Mutations in a minibinder against a Rothia mucilaginosa shikimate dehydrogenase family protein

The surface covered by the binder comprised a largely nonpolar helical face and the adjoining strands of the target, a shikimate dehydrogenase family protein from Rothia mucilaginosa. All structures, and every verdict on whether a mutation strengthened, weakened or maintained binding, came from computation rather than experiment.

Target sequence: PLKTAVIQYCDELSETARVTGAVNTVYPRGEKVLGHNTDVIGIVNALRHAGLEPEPLKDSAAIVGGGATAISALTALHQLGYSRVSVYARSLHKLGSVQEAADRLGVQLEQVSLAELPQNLAERGHHPVVSTLPAHAADEWASQLSGLKGASATHRPVLLDVAYNPWPSVLASAWEANGGTVVSGLEMLLYQAVEQVLLFTDRTLSEGELLGLVNAMCAAVDLAPRASVS

Starting binder, 83 residues: MNKFLIELIAFTVIIFSFDDVGDDDYNYYKDKFEKILEDSDEFDEDEKKIAKYFLIQFDIIYNGGADKESIEEAIKEMKKLFK

The predicted pose of the binder on its target:
């Protein structure tokens, strides 16, 4: 609710902010006040850092949870080329906002009970999965995880778990134990903060300057440095 | 960029992710970050402006769209950073 109240003070919204209905960044350009949602690019970049090479014709993506972060995840997955996404929640009747966002984006959204997720991961598979649940909310679900379809030495399904404290989460540990690659929500926060700095300073950074900024942010939050940015 | 500025940015971003920060906690962290900025010799003028922008942005988000005058003042300060 806090991110929606600031919208009334913005002269314009970015496409991303309009689609998600959320603003986490306010900045001036000329005489105007602009609103933007950097969570979306944060999710995109976190997934790419984890090595995601999207194959949206072969894979369906999944989101766990139905709140504002889930809508940002949906928007990020759409930007990565996914047109088929399953959203998993304990209560399907609270998914109206996610469904409205999917309709605006042209994404085919399947709404599924969270109880089905462990079986669907083992039998159908999803790649990637973005969990938007708060800390510990996935612990019971994670305990039922018994397989990730298609996981092998050469194909490791990617989980972004927005919950990052404690880390690894129970879900992250279970995901790795079943042959997947995990990405912490700290990665998402890092990349969205980098984007905020770029917007606030209105500067075009060289590749080396950008790498320097990213790696300084990594050090501040105990993440490994990056070898390159792209 | 200065290490302490990056740490302030990182902490501000982490706190921003909590939707239910209460008034006492908010004021405590805001005052603490402002004191760090004022007391430290490690920040140059541009770094102080960027840190102030993050603190103002956090205040806007926390207060649910703070009064119009406060937002206009924040935008005026932000425009100085972009010139």

Initially, binder helix 1 lay against target Leu189, Ala216 and Met217. Helix 3 spanned the region from target Phe200 to the strand bearing Val26, and helix 4 reached target Tyr9 and Pro28. Each candidate carried binder mutations made in the parent sequence, meaning the best design at that point.

1. Glu7Asp+Ile14Phe altered two helix 1 residues that grazed target Ala220 and Tyr164, respectively. Predicted affinity was essentially unchanged. The binder shifted, with Asp7 against target Ala220 and Phe14 against target Tyr164, Gly185 and Leu189, but the added contacts brought no evident benefit.

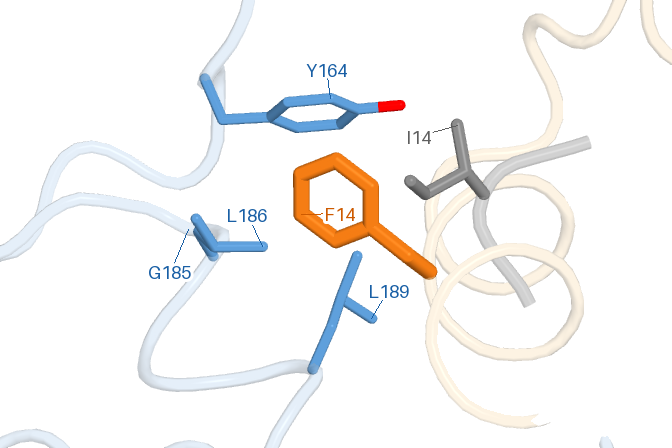
Ile14Phe is shown with the old side chain in gray, the new in orange, and target Tyr164, Gly185, Leu186 and Leu189 in blue. Only one of the repeated predictions is pictured each time, with dashes for its possible hydrogen bonds; the discussion ignores those that don't recur across predictions.

2. In Ile6Leu+Ile75Asn, the first isoleucine had rested on target Ala216 and Met217, and the second had brushed target Val33. The candidate matched the parent sequence in predicted affinity. Leu6 kept only the methionine contact, while Asn75 hydrogen-bonded to the backbone of target Tyr9, so small losses and gains may have cancelled.

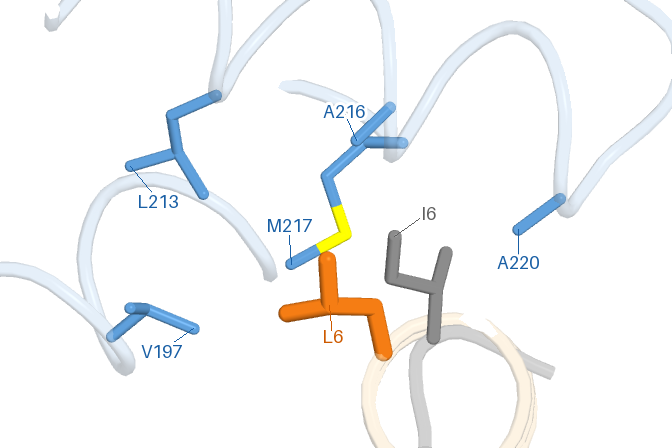
Ile6Leu is shown with target Val197, Leu213, Ala216, Met217 and Ala220.

3. Ile50Leu+Ile75Glu replaced a helix 3 residue lying on target Thr201 and the helix 4 residue near target Val33. No appreciable change in predicted affinity followed. Leu50 reached both target Phe200 and Thr201. Glu75 met target Tyr9 but sat near target Asp11, where repulsion between like charges may have offset the extra packing.

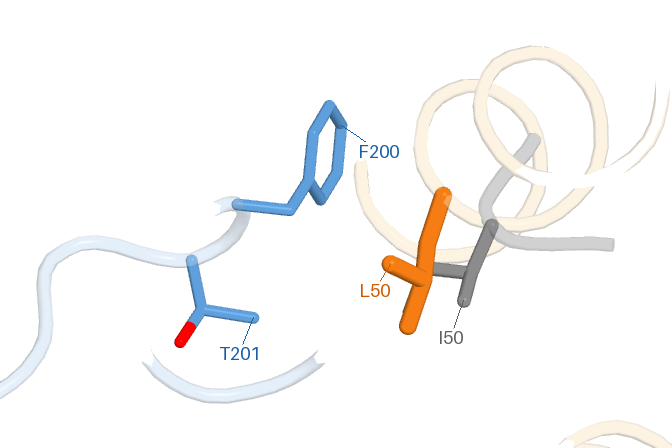
Ile50Leu is shown beside target Phe200 and Thr201.

4. Val13Ser+Phe54Met changed a helix 1 valine contacting target Leu189 and a helix 3 ring covering target Gln196, Val197 and Phe200. Predicted affinity stayed about level. Ser13 made only glancing contacts, and Met54 retained just target Phe200. New packing by binder Ile14 and Met78 possibly compensated.

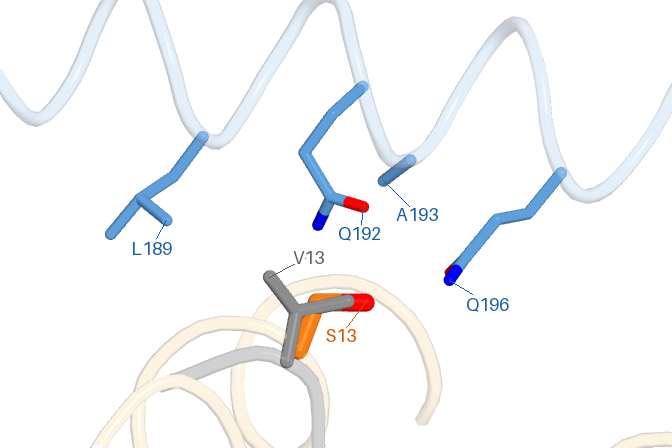
Val13Ser is shown with target Leu189, Gln192, Ala193 and Gln196.

5. Glu7Leu+Phe82Lys removed the glutamate near target Ala220 and a loop phenylalanine that lay against target Pro28 and Phe200. Predicted affinity was similar to that of the parent sequence. In a shifted pose, Leu7 had no lasting partner, Lys82 kept target Pro28, and binder Tyr53 lost its hydrogen bond to the target backbone. Neither that bond nor the ring at position 82 appeared essential.

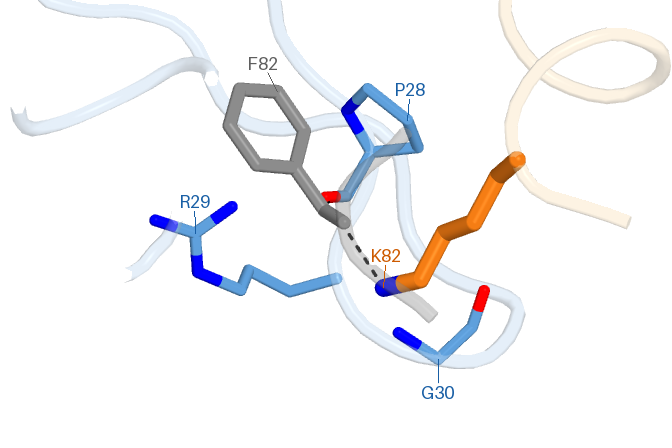
Phe82Lys is shown near target Pro28, Arg29 and Gly30, with the earlier binder superposed on the new pose.

6. Val13Thr+Tyr62Ala affected the valine on target Leu189 and a helix 3 tyrosine that skimmed target Leu2. The pair left predicted affinity much as it was, and the starting design remained the parent sequence. Thr13 lightly met target Gln192 and Ala193, and Ala62 made no stable contact, suggesting that the original side chains had contributed little.

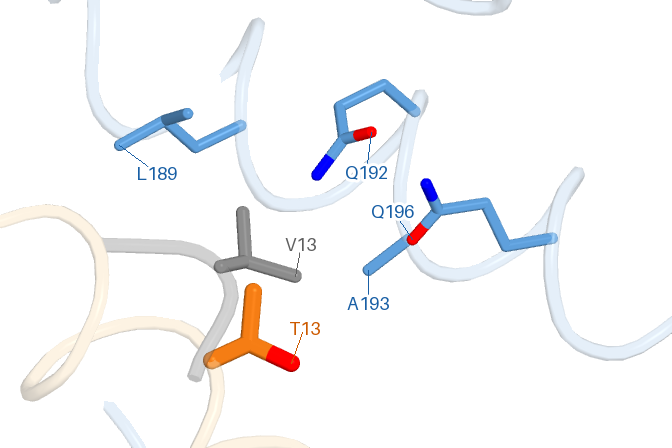
Val13Thr is shown with target Leu189, Gln192, Ala193 and Gln196.

7. Lys49Arg+Tyr53Ile lay in helix 3, where the lysine had no consistent partner and the tyrosine both contacted target Phe200 and hydrogen-bonded to the backbone of target Val26. Predicted affinity was higher, and this candidate became the parent sequence. Ile53 kept the phenylalanine contact without the hydrogen bond, Arg49 just reached the same ring, and binder Phe82 gained target Tyr27. A compact nonpolar residue may have suited this surface, but the contacts did not clearly explain the gain, and neither mutation was tested alone.

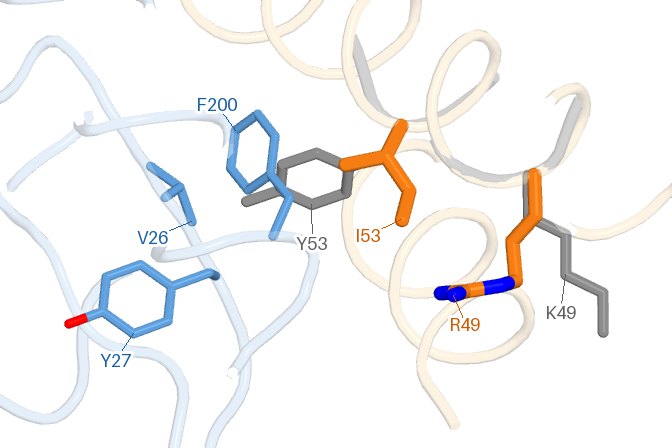
Lys49Arg+Tyr53Ile is shown with target Val26, Tyr27 and Phe200.

8. Ile61Leu+Gly64Trp changed, further along helix 3, an isoleucine resting on target Asn24 and a glycine marginally touching target Leu2 and Ala5. The candidate had lower predicted affinity and was dropped. Leu61 preserved the asparagine contact, while Trp64 found no stable partner. The contacts left the decline unexplained, although a bulky ring may have been hard to accommodate in place of glycine.

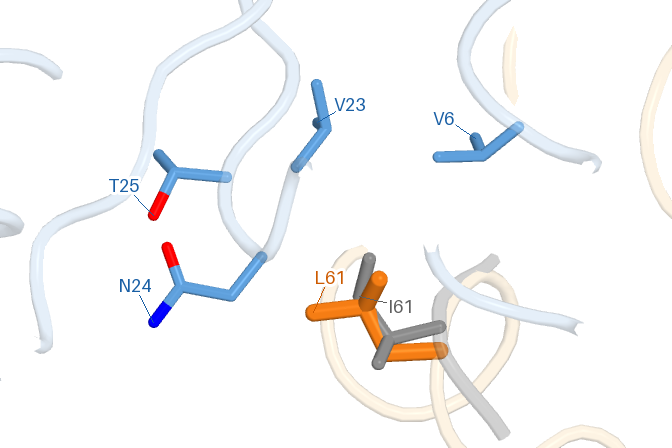
Ile61Leu is shown with target Val6, Val23, Asn24 and Thr25.

9. Glu7Arg+Gln57Leu replaced a glutamate now seated on target Ala220 and a helix 3 glutamine that hydrogen-bonded to the backbone of target Val26 while contacting that residue and target Phe200. Predicted affinity was far lower. The binder could not be placed reliably, so no new contacts could be assigned. A leucine side chain cannot hydrogen-bond to a strand, which offered one plausible cause, but the charge reversal at position 7 could also have contributed.

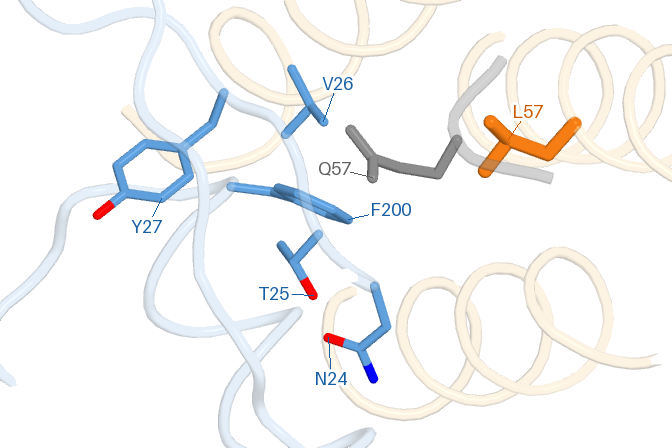
Gln57Leu is shown superposed on the earlier pose, with target Asn24, Thr25, Val26, Tyr27 and Phe200.

10. Ile53Thr+Phe82Glu put polar groups in place of two residues touching target Phe200, the second of which also met target Tyr27 and Pro28. Predicted affinity held roughly steady. The binder moved, bringing both new residues against target Pro28 and Glu82 against target Gly30 as well. Fresh contacts from binder Met1, Ala10 and Val13 may have balanced those lost by binder Ile6 and Phe54.

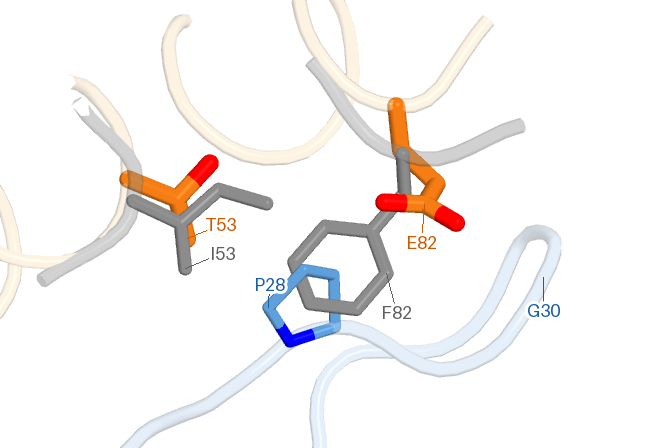
Ile53Thr+Phe82Glu is shown with target Pro28 and Gly30, with the earlier binder superposed on the new pose.

11. Arg49Gln+Phe54Asp exchanged the arginine at the edge of target Phe200 and the ring covering target Gln196, Val197 and Phe200. The result was lower predicted affinity. Gln49 had no persistent contact, and Asp54 retained only target Phe200. Methionine had been tolerated with the same reduced footprint in candidate 4, so the cost may have come from placing a charge on a nonpolar patch, from losing the arginine, or from both.

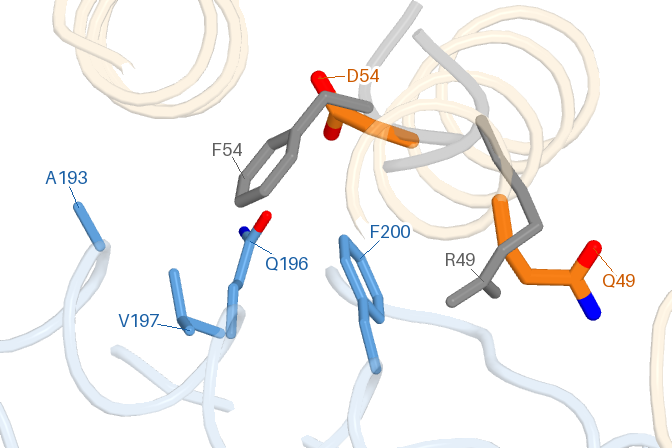
Arg49Gln+Phe54Asp is shown with target Ala193, Gln196, Val197 and Phe200.

12. Ala10Leu+Phe82Asn changed a helix 1 alanine in faint contact with target Met217, Ala220 and Val221, and the loop residue on target Tyr27, Pro28 and Phe200. Predicted affinity was far higher, and both mutations entered the parent sequence. Leu10 nestled among target Leu190, Met217 and Val221, whereas Asn82 only skirted target Gly30 and Glu31. Binder Phe11 also gained target Val221, and binder Asp46 hydrogen-bonded to target Thr201. Filling a nonpolar recess between target helices seemed the likeliest explanation, since earlier candidates altering position 82 had been neutral, but the leucine was never tested by itself.

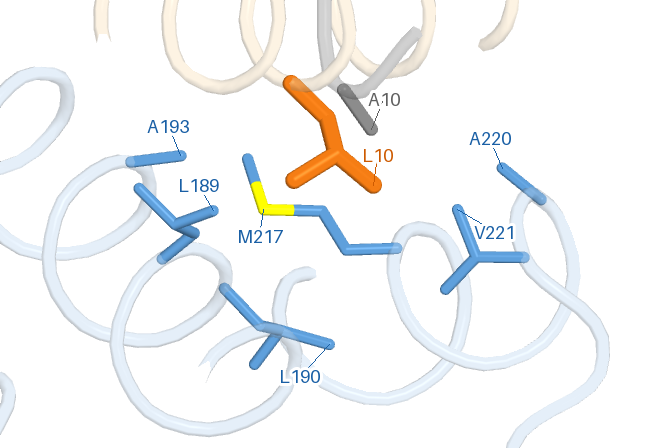
Ala10Leu is shown with target Leu189, Leu190, Ala193, Met217, Ala220 and Val221.

13. Glu72Ile+Met78Ile lay in helix 4, where the glutamate leaned on target Tyr9 and the methionine spanned target Val26, Tyr27, Pro28 and Val33. This candidate showed much lower predicted affinity. Ile72 still met the tyrosine, but Ile78 kept only the proline, and binder Leu10 lost target Leu190. The shorter, branched isoleucine probably could not reach across the strands as methionine had, although an effect at position 72 was not excluded.

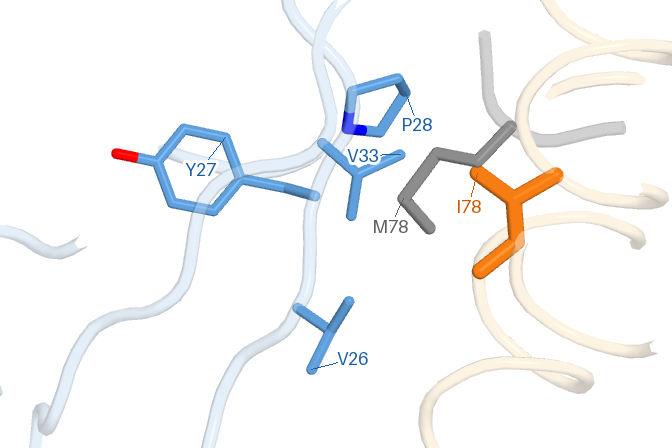
Met78Ile is shown with target Val26, Tyr27, Pro28 and Val33.

14. Gln57Asn+Lys79Arg altered the glutamine hydrogen-bonded to target Val26 and Gln196, and a helix 4 lysine that formed a salt bridge with target Asp11 and touched target Val33. Predicted affinity was comparable, and the parent sequence was retained. Asn57 kept the backbone bond to target Val26, while Arg79 preserved both lysine contacts and added a bond to the backbone of target Glu31. Together with candidate 9, this suggested that an amide at position 57 mattered more than its exact length.

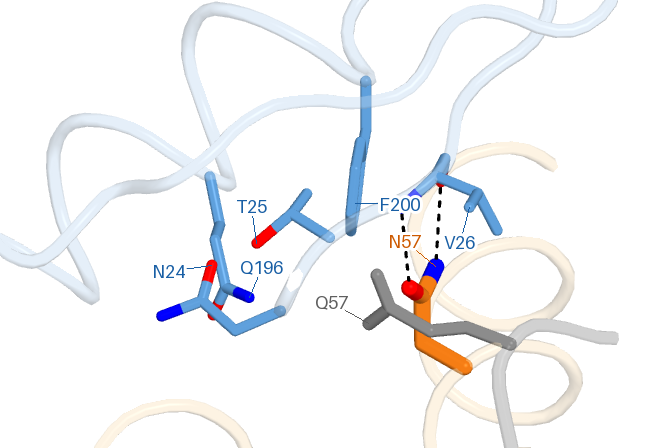
Gln57Asn is shown with target Asn24, Thr25, Val26, Gln196 and Phe200.

15. Ile53Lys+Tyr62His replaced the isoleucine lying against target Pro28 and Phe200 and a tyrosine with no regular target contact. Predicted affinity was markedly lower, by a wide margin. Lys53 reached the same two residues and His62 grazed target Leu2, but binder Leu10, Phe11 and Ile14 each lost a nonpolar contact. Because uncharged threonine had been tolerated at position 53, a charge between two nonpolar rings was a plausible cause, though the histidine's share remained unknown.

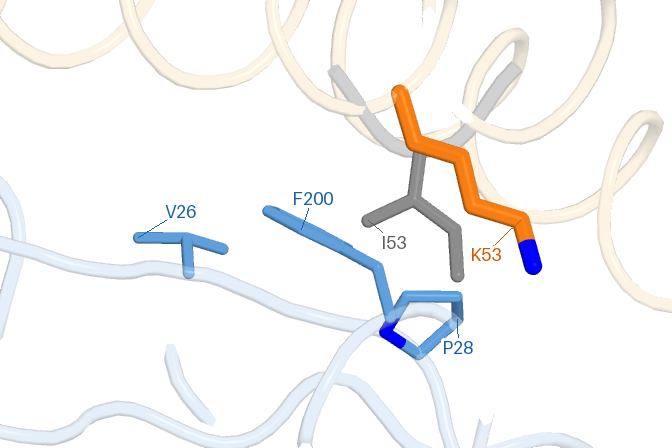
Ile53Lys is shown with target Val26, Pro28 and Phe200.

The best design overall was candidate 12, which carried Ala10Leu+Lys49Arg+Tyr53Ile+Phe82Asn relative to the start. Its predicted affinity was far higher than that of the starting binder, and its interface was modelled with confidence.

Final binder sequence: MNKFLIELILFTVIIFSFDDVGDDDYNYYKDKFEKILEDSDEFDEDEKRIAKIFLIQFDIIYNGGADKESIEEAIKEMKKLNK

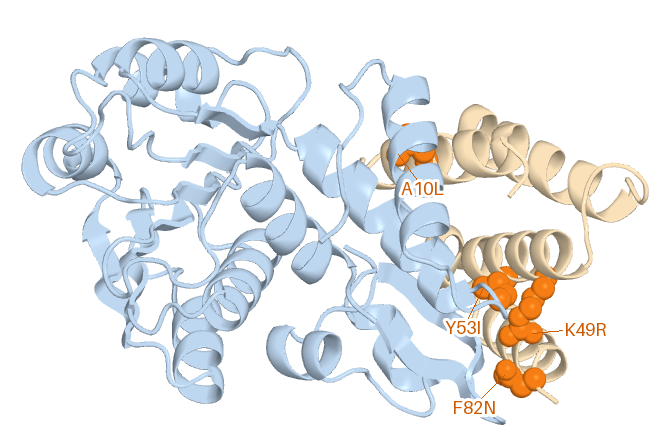
The final complex is shown with the target in pale blue, the binder in pale orange, and side chains differing from the start as orange spheres.

Taken together, the predictions favored a binder with nonpolar side chains on both the helices and the strands of this target, although paired mutations left individual contributions uncertain. The favored residues were leucine at binder position 10, against target Leu190, Met217 and Val221; a compact, uncharged residue at 53 and phenylalanine or methionine at 54, around target Phe200; and a long, flexible methionine at 78, across the strands. Polar contacts complemented this packing: an amide at 57 bonded to the backbone of target Val26, and in the final model binder Asp46, Arg49 and Lys79 paired with target Thr201, Asp202 and Asp11, respectively. Binder positions 13, 75 and 82 tolerated varied replacements. The changes to avoid, as far as the predictions showed, were lysine at 53, aspartate at 54, loss of the amide at 57, a shorter branched residue at 78 and possibly a bulky ring at 64.